The target is a bacterial response regulator.

Target sequence: MAVKRKKIVLIVDNNRDIRSYLRHLLQSSFDEYDLELFTEASSDTALKTIKEKNGAIDLVFTNIERPGIDGYTFIHAVKQKYPHISIIICSGSARRGDLEEMSQDNLIVGYIRKPIKDQVFISQVRSIFDAQNLVRIGFEKRDG

Starting binder, a 75-residue minibinder: SIEEEFEKYVKSLKKILKAIENAKDEKELKEVRREHFYKLAYIIVQLSYKFPDNEEAKEYIKLGEEGLEKLINVN

The two are predicted to dock like this:
């Protein structure tokens, strides 16, 4: 029996339908992984979840446009304390120039424009998981 | 465009490789690892998926893999 790699993913979006859609898409597209999924509607609850996990989260999806602490402030707070967490922005209105600057500053690994296209989302997540696996396999070989 | 995307990956890769080259000791290499090695791995993966038959990309992938190995082996 093959042992599945575990991936822990947090989805942050104030829109319930987006959280449900992305949860379903992840579960149906990445069954080769042991996925643990969390969804949160706000920056405050997402930060609490990350703290409760002691930063043991592989990937965060977040929108930008939401009430309360905005997504940019959220991303900065996360990366300041947990620089290992990969973050993808999923947004309808963020400027491409701003998103590219954040990527160059190593704050995000990618962005997806709303409306979300399944194959763009799946391809992005697969690439990120593959990159994480490359690093993990490298350390396993060093230590073995 | 696809050409602009390639150049962005190469620019980011070169920045990380320069940071590795400029590190003077294991402490500095650990700081580069902490900040950059997932991004470096991501660039390698993206170059491999999006430019599989591009000879220039293959050379950058090789350089990236060498950099990643150096960061992994820092004690």
């Amino acid at each position: 029996m093959a042992v599945k790699r575990k991936k822990i993913v947090l989805i942050v979006d104030n829109n319930r339908d987006i959280r449900s859609y992305l949860r379903h898409l992840l579960q149906s597209s990445f069954d080769e992984y042991d996925l643990e999924l969390f969804t949160e509607a706000s920056s405050d609850t997402a930060l609490k979840t990350i703290k409760e996990k002691n930063g043991a989260i592989d990937l965060v999806f977040t929108n930008i446009e939401r009430p309360g602490i905005d997504g940019y402030t959220f991303i900065h707070a996360v990366k300041q304390k947990y620089p290992h967490i990969s973050i993808i922005i999923c947004s309808g209105s963020a400027r491409r120039g701003d998103l590219e600057e954040m990527s160059q500053d190593n704050l995000i690994v990618g962005y997806i424009r709303k409306p979300i296209k399944d194959q763009v989302f799946i391809s992005q997540v697969r690439s990120i998981f593959d990159a994480q696996n490359l690093v993990r396999i490298g350390f396993e070989k060093r230590d073995g | 465009s696809i050409e602009e995307e390639f150049e962005k990956y190469v620019k980011s890769l070169k920045k990380i490789l320069k940071a590795i080259e400029n590190a003077k000791d294991e402490k500095e290499l650990k700081e580069v690892r902490r900040e950059h090695f997932y991004k470096l791995a991501y660039i390698i993966v993206q170059l491999s998926y999006k430019f599989p038959d591009n000879e220039e990309a293959k050379e950058y992938i090789k350089l990236g893999e060498e950099g990643l190995e150096k960061l992994i082996n820092v004690n």

Every verdict on binding comes from scoring a predicted interface, so neither the structures nor the outcomes are measured.

## Mutant 1: Q46→S

With Q46→S in binder helix 2, predicted affinity is far lower than for the starting design, which is the initial reference. The glutamine hydrogen-bonds to target S127, whereas the serine mutant cannot be placed reliably on the target. Serine is also polar but may be too short to span the gap. Q46 stays.

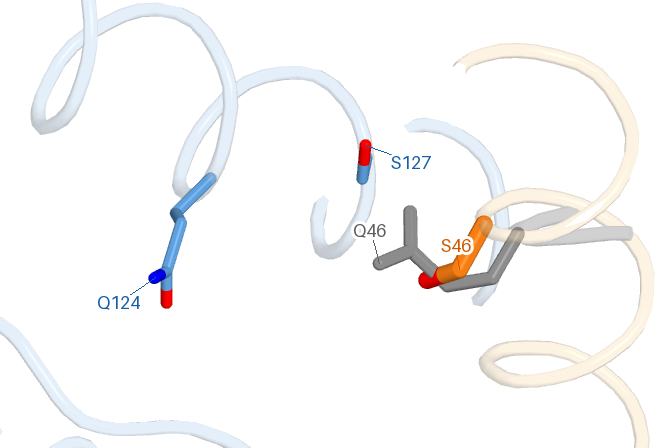
Q46→S beside target Q124 and S127, with the old side chain in gray, the new one in orange and target residues in blue. Only one of the repeated predictions is pictured each time, with dashes for its possible hydrogen bonds; only those that persist from model to model count as bonds in the text.

## Mutant 2: Y42→D

Y42→D, also in binder helix 2, underperforms in silico. The tyrosine rests against target S127 and I128, while the aspartate only grazes target S127 and A131. A short, charged group is probably a poor substitute for the broad surface of a ring, and the edit is dropped.

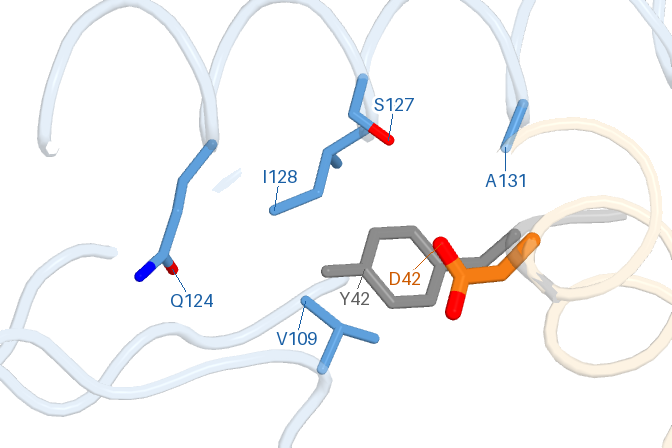
Y42→D with target V109, Q124, S127, I128 and A131.

## Mutant 3: L68→I

L68→I in binder helix 3 is inferior to the reference by the score. Both side chains lie against target L134, so the contacts do not explain the loss. Branching closer to the backbone may make isoleucine a poorer fit to the helix or to its partner. Leucine is retained.

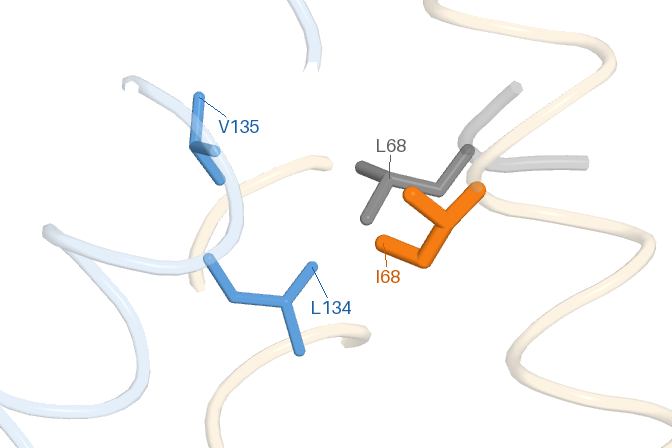
L68→I next to target L134 and V135.

## Mutant 4: H36→E

The edit H36→E in binder helix 2 is disfavored by the calculation. Histidine makes only glancing contact with target N106, and glutamate has no lasting partner on the target. So small a change in contact leaves the cause unclear, though the added negative charge could play a part. The reference stands.

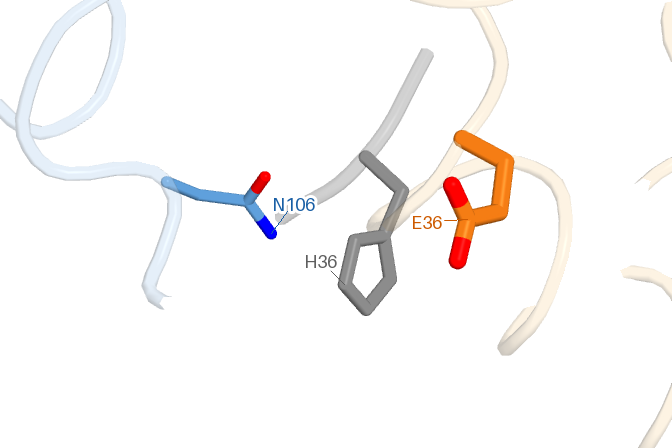
H36→E near target N106.

## Mutant 5: L68→Q

After L68→Q in binder helix 3, predicted affinity decreases sharply. Leucine offers target L134 a nonpolar surface, and with glutamine the model finds no dependable arrangement of the complex. The likely cost is burying a polar amide against a hydrocarbon side chain that cannot hydrogen-bond to it. L68 remains.

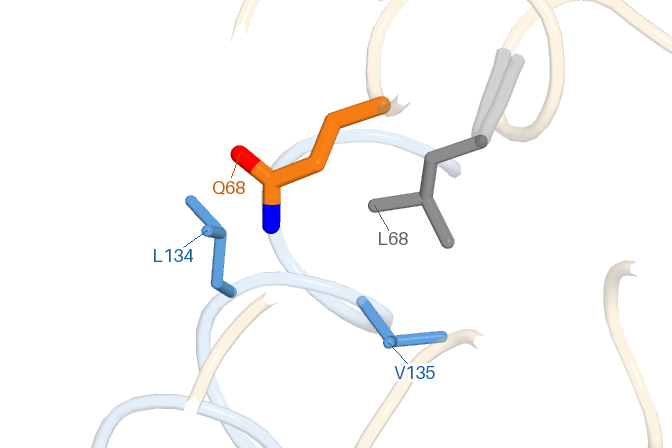
L68→Q alongside target L134 and V135.

## Mutant 6: G64→A

G64→A in binder helix 3 outperforms the reference in silico. Neither residue touches the target consistently, but binder Y42 picks up a contact with target A131. Alanine favors a helix more than flexible glycine does, so the gain may come from steadying the binder's own fold. This mutant becomes the reference.

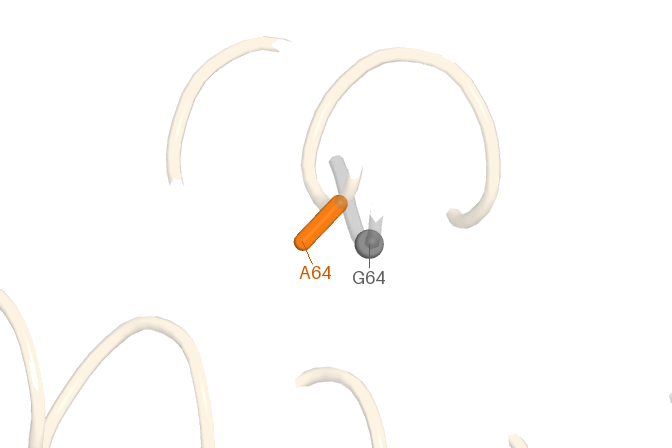
G64→A, with no target residue near enough to be drawn.

## Mutant 7: I72→L

I72→L, near the end of binder helix 3, is strongly disfavored by the calculation. Isoleucine nestles against target G138, F139 and R142, and its backbone hydrogen-bonds to that arginine. The leucine mutant's placement is uncertain. Since the two side chains are isomers, shape seems to matter here beyond size or hydrophobicity. I72 is kept.

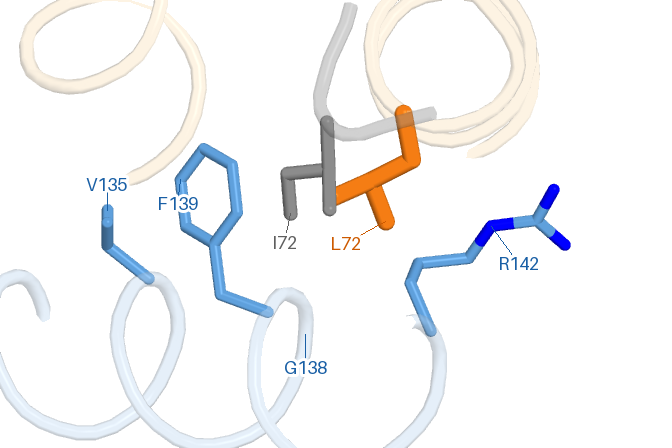
I72→L among target V135, G138, F139 and R142.

## Mutant 8: Y42→F

Y42→F in binder helix 2 leaves predicted affinity about the same. Phenylalanine keeps the tyrosine's contacts with target S127 and I128 but loses the one with target A131. Together with the aspartate result, this suggests that the ring matters more than the hydroxyl in this background. The reference keeps tyrosine.

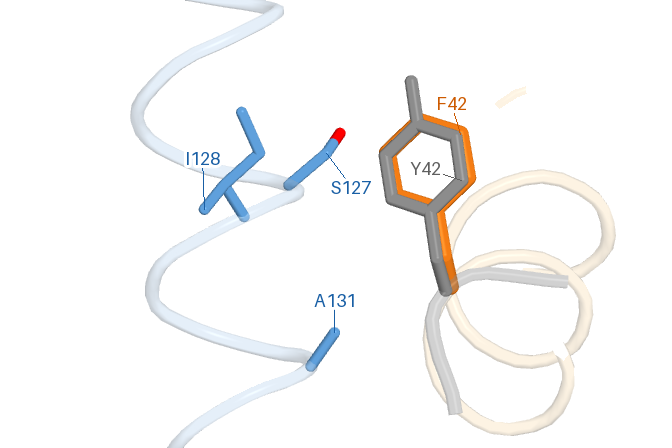
Y42→F with target S127, I128 and A131.

## Mutant 9: K8→H

K8→H in binder helix 1 is roughly level with the reference by the score. In the current reference, lysine forms a salt bridge with target E100, while the shorter, mostly neutral histidine makes no persistent contact. That ion pair apparently adds little, perhaps because water competes for both charges. The edit is not carried forward.

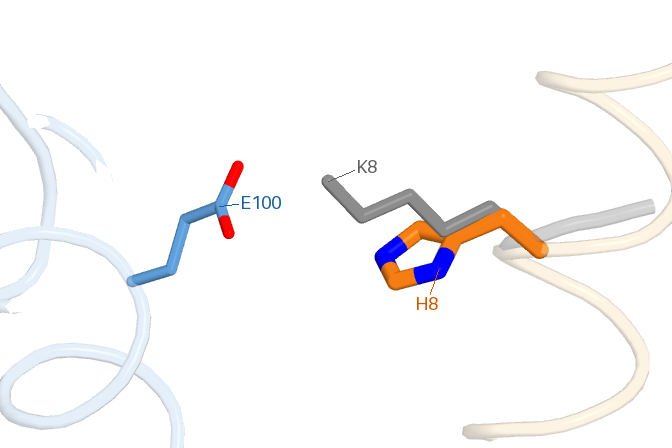
K8→H near target E100.

## Mutant 10: L68→E

L68→E in binder helix 3 underperforms by a wide margin in silico. Where leucine sits against target L134, glutamate yields no trustworthy model of the bound state. This echoes the glutamine mutant and suggests that the nonpolar patch rejects polar groups, charged or neutral. The reference is unchanged.

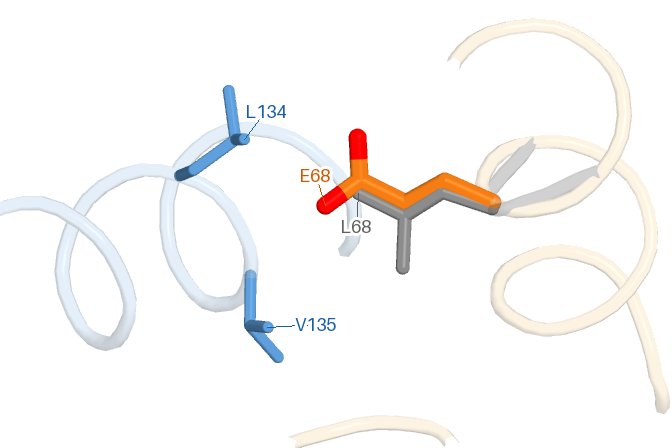
L68→E laid onto the earlier design's pose, with target L134 and V135.

## Mutant 11: Y49→K

With Y49→K in binder helix 2, predicted affinity increases greatly. The tyrosine hydrogen-bonds to target D130 in the starting design but has no stable contact in the current reference. Lysine forms a salt bridge with target D130 and a hydrogen bond to target S127. Meanwhile, binder Y42 trades its contact with target A131 for one with target V109.

A flexible chain tipped with positive charge plausibly suits this spot because it can serve the carboxylate and the hydroxyl together. The mutant, carrying A64 and K49, is the new reference.

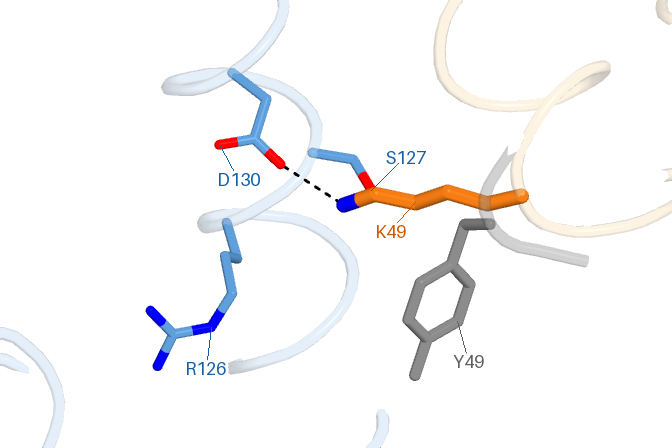
Y49→K beside target R126, S127 and D130.

## Mutant 12: I72→F

I72→F in binder helix 3 is far inferior by the score. The ring still meets target G138 and F139, and the backbone hydrogen bond to target R142 survives, but packing against that arginine gives way to packing against target V135. Binder R34 gains a hydrogen bond to the backbone of target K81, while binder I44 and L68 both lose touch with target L134.

The bulkier ring may be levering the neighboring hydrophobic surfaces apart. The reference keeps isoleucine.

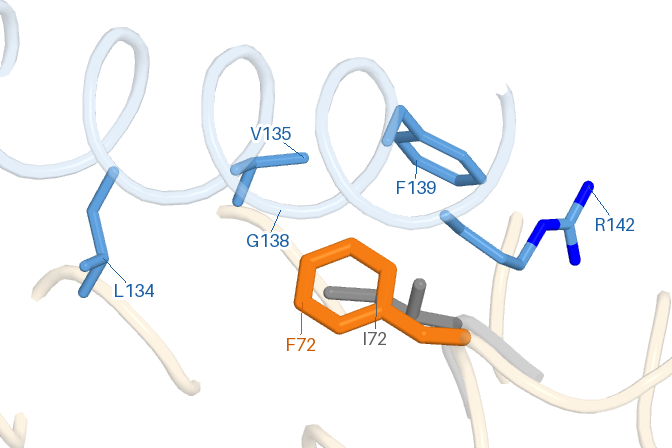
I72→F with target L134, V135, G138, F139 and R142.

## Mutant 13: F37→I

F37→I in binder helix 2 is favored by the calculation. Old and new side chains both press against target V135 and F139, so the contacts alone give no reason for the gain. The smaller aliphatic group may settle more easily against them. I37 joins A64 and K49 in the reference.

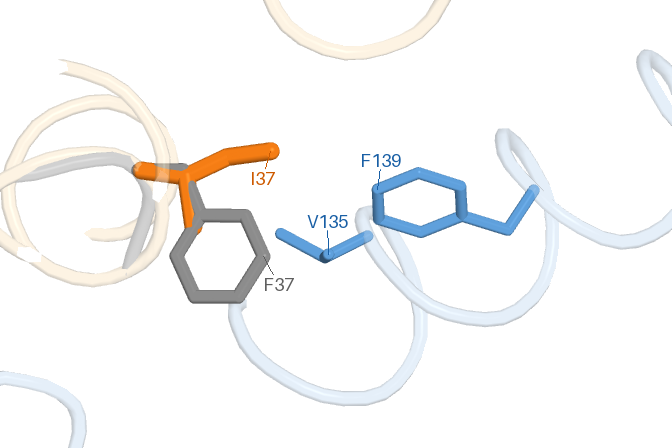
F37→I next to target V135 and F139.

## Mutant 14: S12→R

For S12→R in binder helix 1, predicted affinity is lower. Serine hydrogen-bonds to the backbone of target S103, and its own backbone bonds to target N106. Arginine instead leans on target Q104.

The neighbors rearrange too. Binder K15 loses its salt bridge with target D105, and binder I16 and K39 lose, respectively, their packing and hydrogen bond with target N106. New hydrogen bonds link the backbone of binder E35 to target N106 and binder K39 to target S103, but they do not appear to compensate. The long side chain probably crowds a closely fitted polar network, and S12 stays.

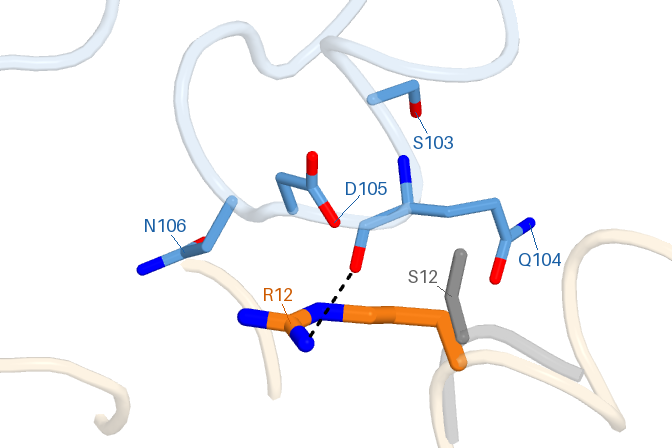
S12→R with target S103, Q104, D105 and N106.

## Mutant 15: I37→V

I37→V in binder helix 2 performs about as well as the reference in silico. Valine holds on to target V135 but, unlike isoleucine, does not reach target F139. A compact branched side chain against target V135 therefore seems sufficient. Isoleucine remains in the reference.

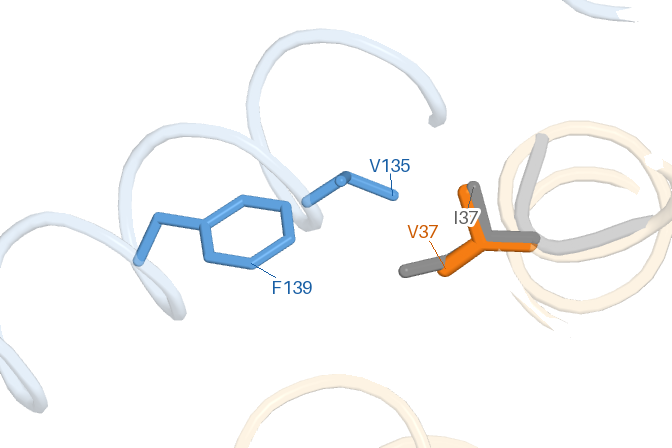
I37→V beside target V135 and F139.

## Mutant 16: Q46→E

Q46→E in binder helix 2 makes little difference to predicted affinity. Glutamate preserves the hydrogen bond to target S127 and also packs against that residue. It matches glutamine in length, which serine does not, so reach appears to count for more than charge here. The reference keeps Q46.

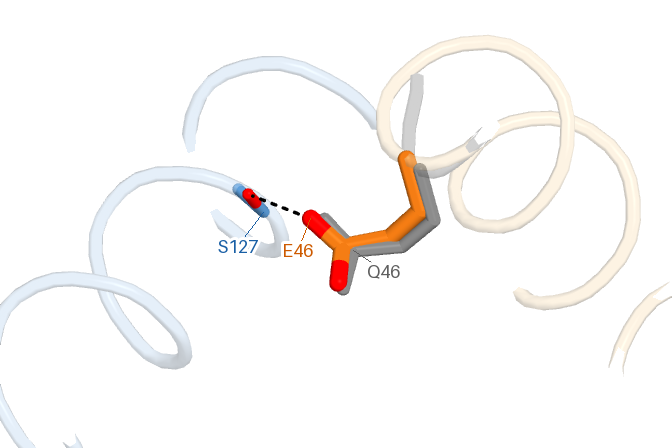
Q46→E near target S127.

## The final design

The best design carries G64→A/Y49→K/F37→I. Its predicted affinity is far higher than that of the starting binder, and its interface is modelled with confidence.

Final sequence: SIEEEFEKYVKSLKKILKAIENAKDEKELKEVRREHIYKLAYIIVQLSKKFPDNEEAKEYIKLAEEGLEKLINVN

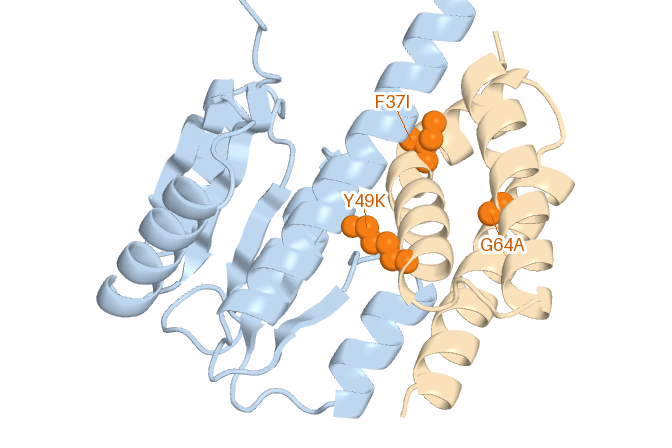
The whole final complex, with the target in pale blue, the binder in pale orange and the side chains that differ from the start as orange spheres.

## What this target wants from a binder

The predictions favor a binder whose helix 2 runs along the target helix spanning S127 to F139. At the polar end, they favor lysine at binder position 49, pairing with target D130 and S127. Binder position 46 does best with glutamine or glutamate, long enough to hydrogen-bond to target S127, and binder position 42 with an aromatic ring over target S127 and I128.

At the nonpolar end, the calculation prefers aliphatic side chains of particular shapes. These are isoleucine or valine at binder position 37 against target V135, leucine at binder position 68 against target L134, and isoleucine at binder position 72 against target G138, F139 and R142. Alanine is favored over glycine at binder position 64, possibly as support for helix 3. In binder helix 1, the small S12 suits the target stretch from S103 to N106, while the salt bridge from binder K8 appears dispensable.

On the binder, the predictions argue most strongly against polar residues at 68, leucine or phenylalanine at 72, and shortening 46 to serine. They also disfavor aspartate at 42, isoleucine at 68, glutamate at 36 and a bulky arginine at 12.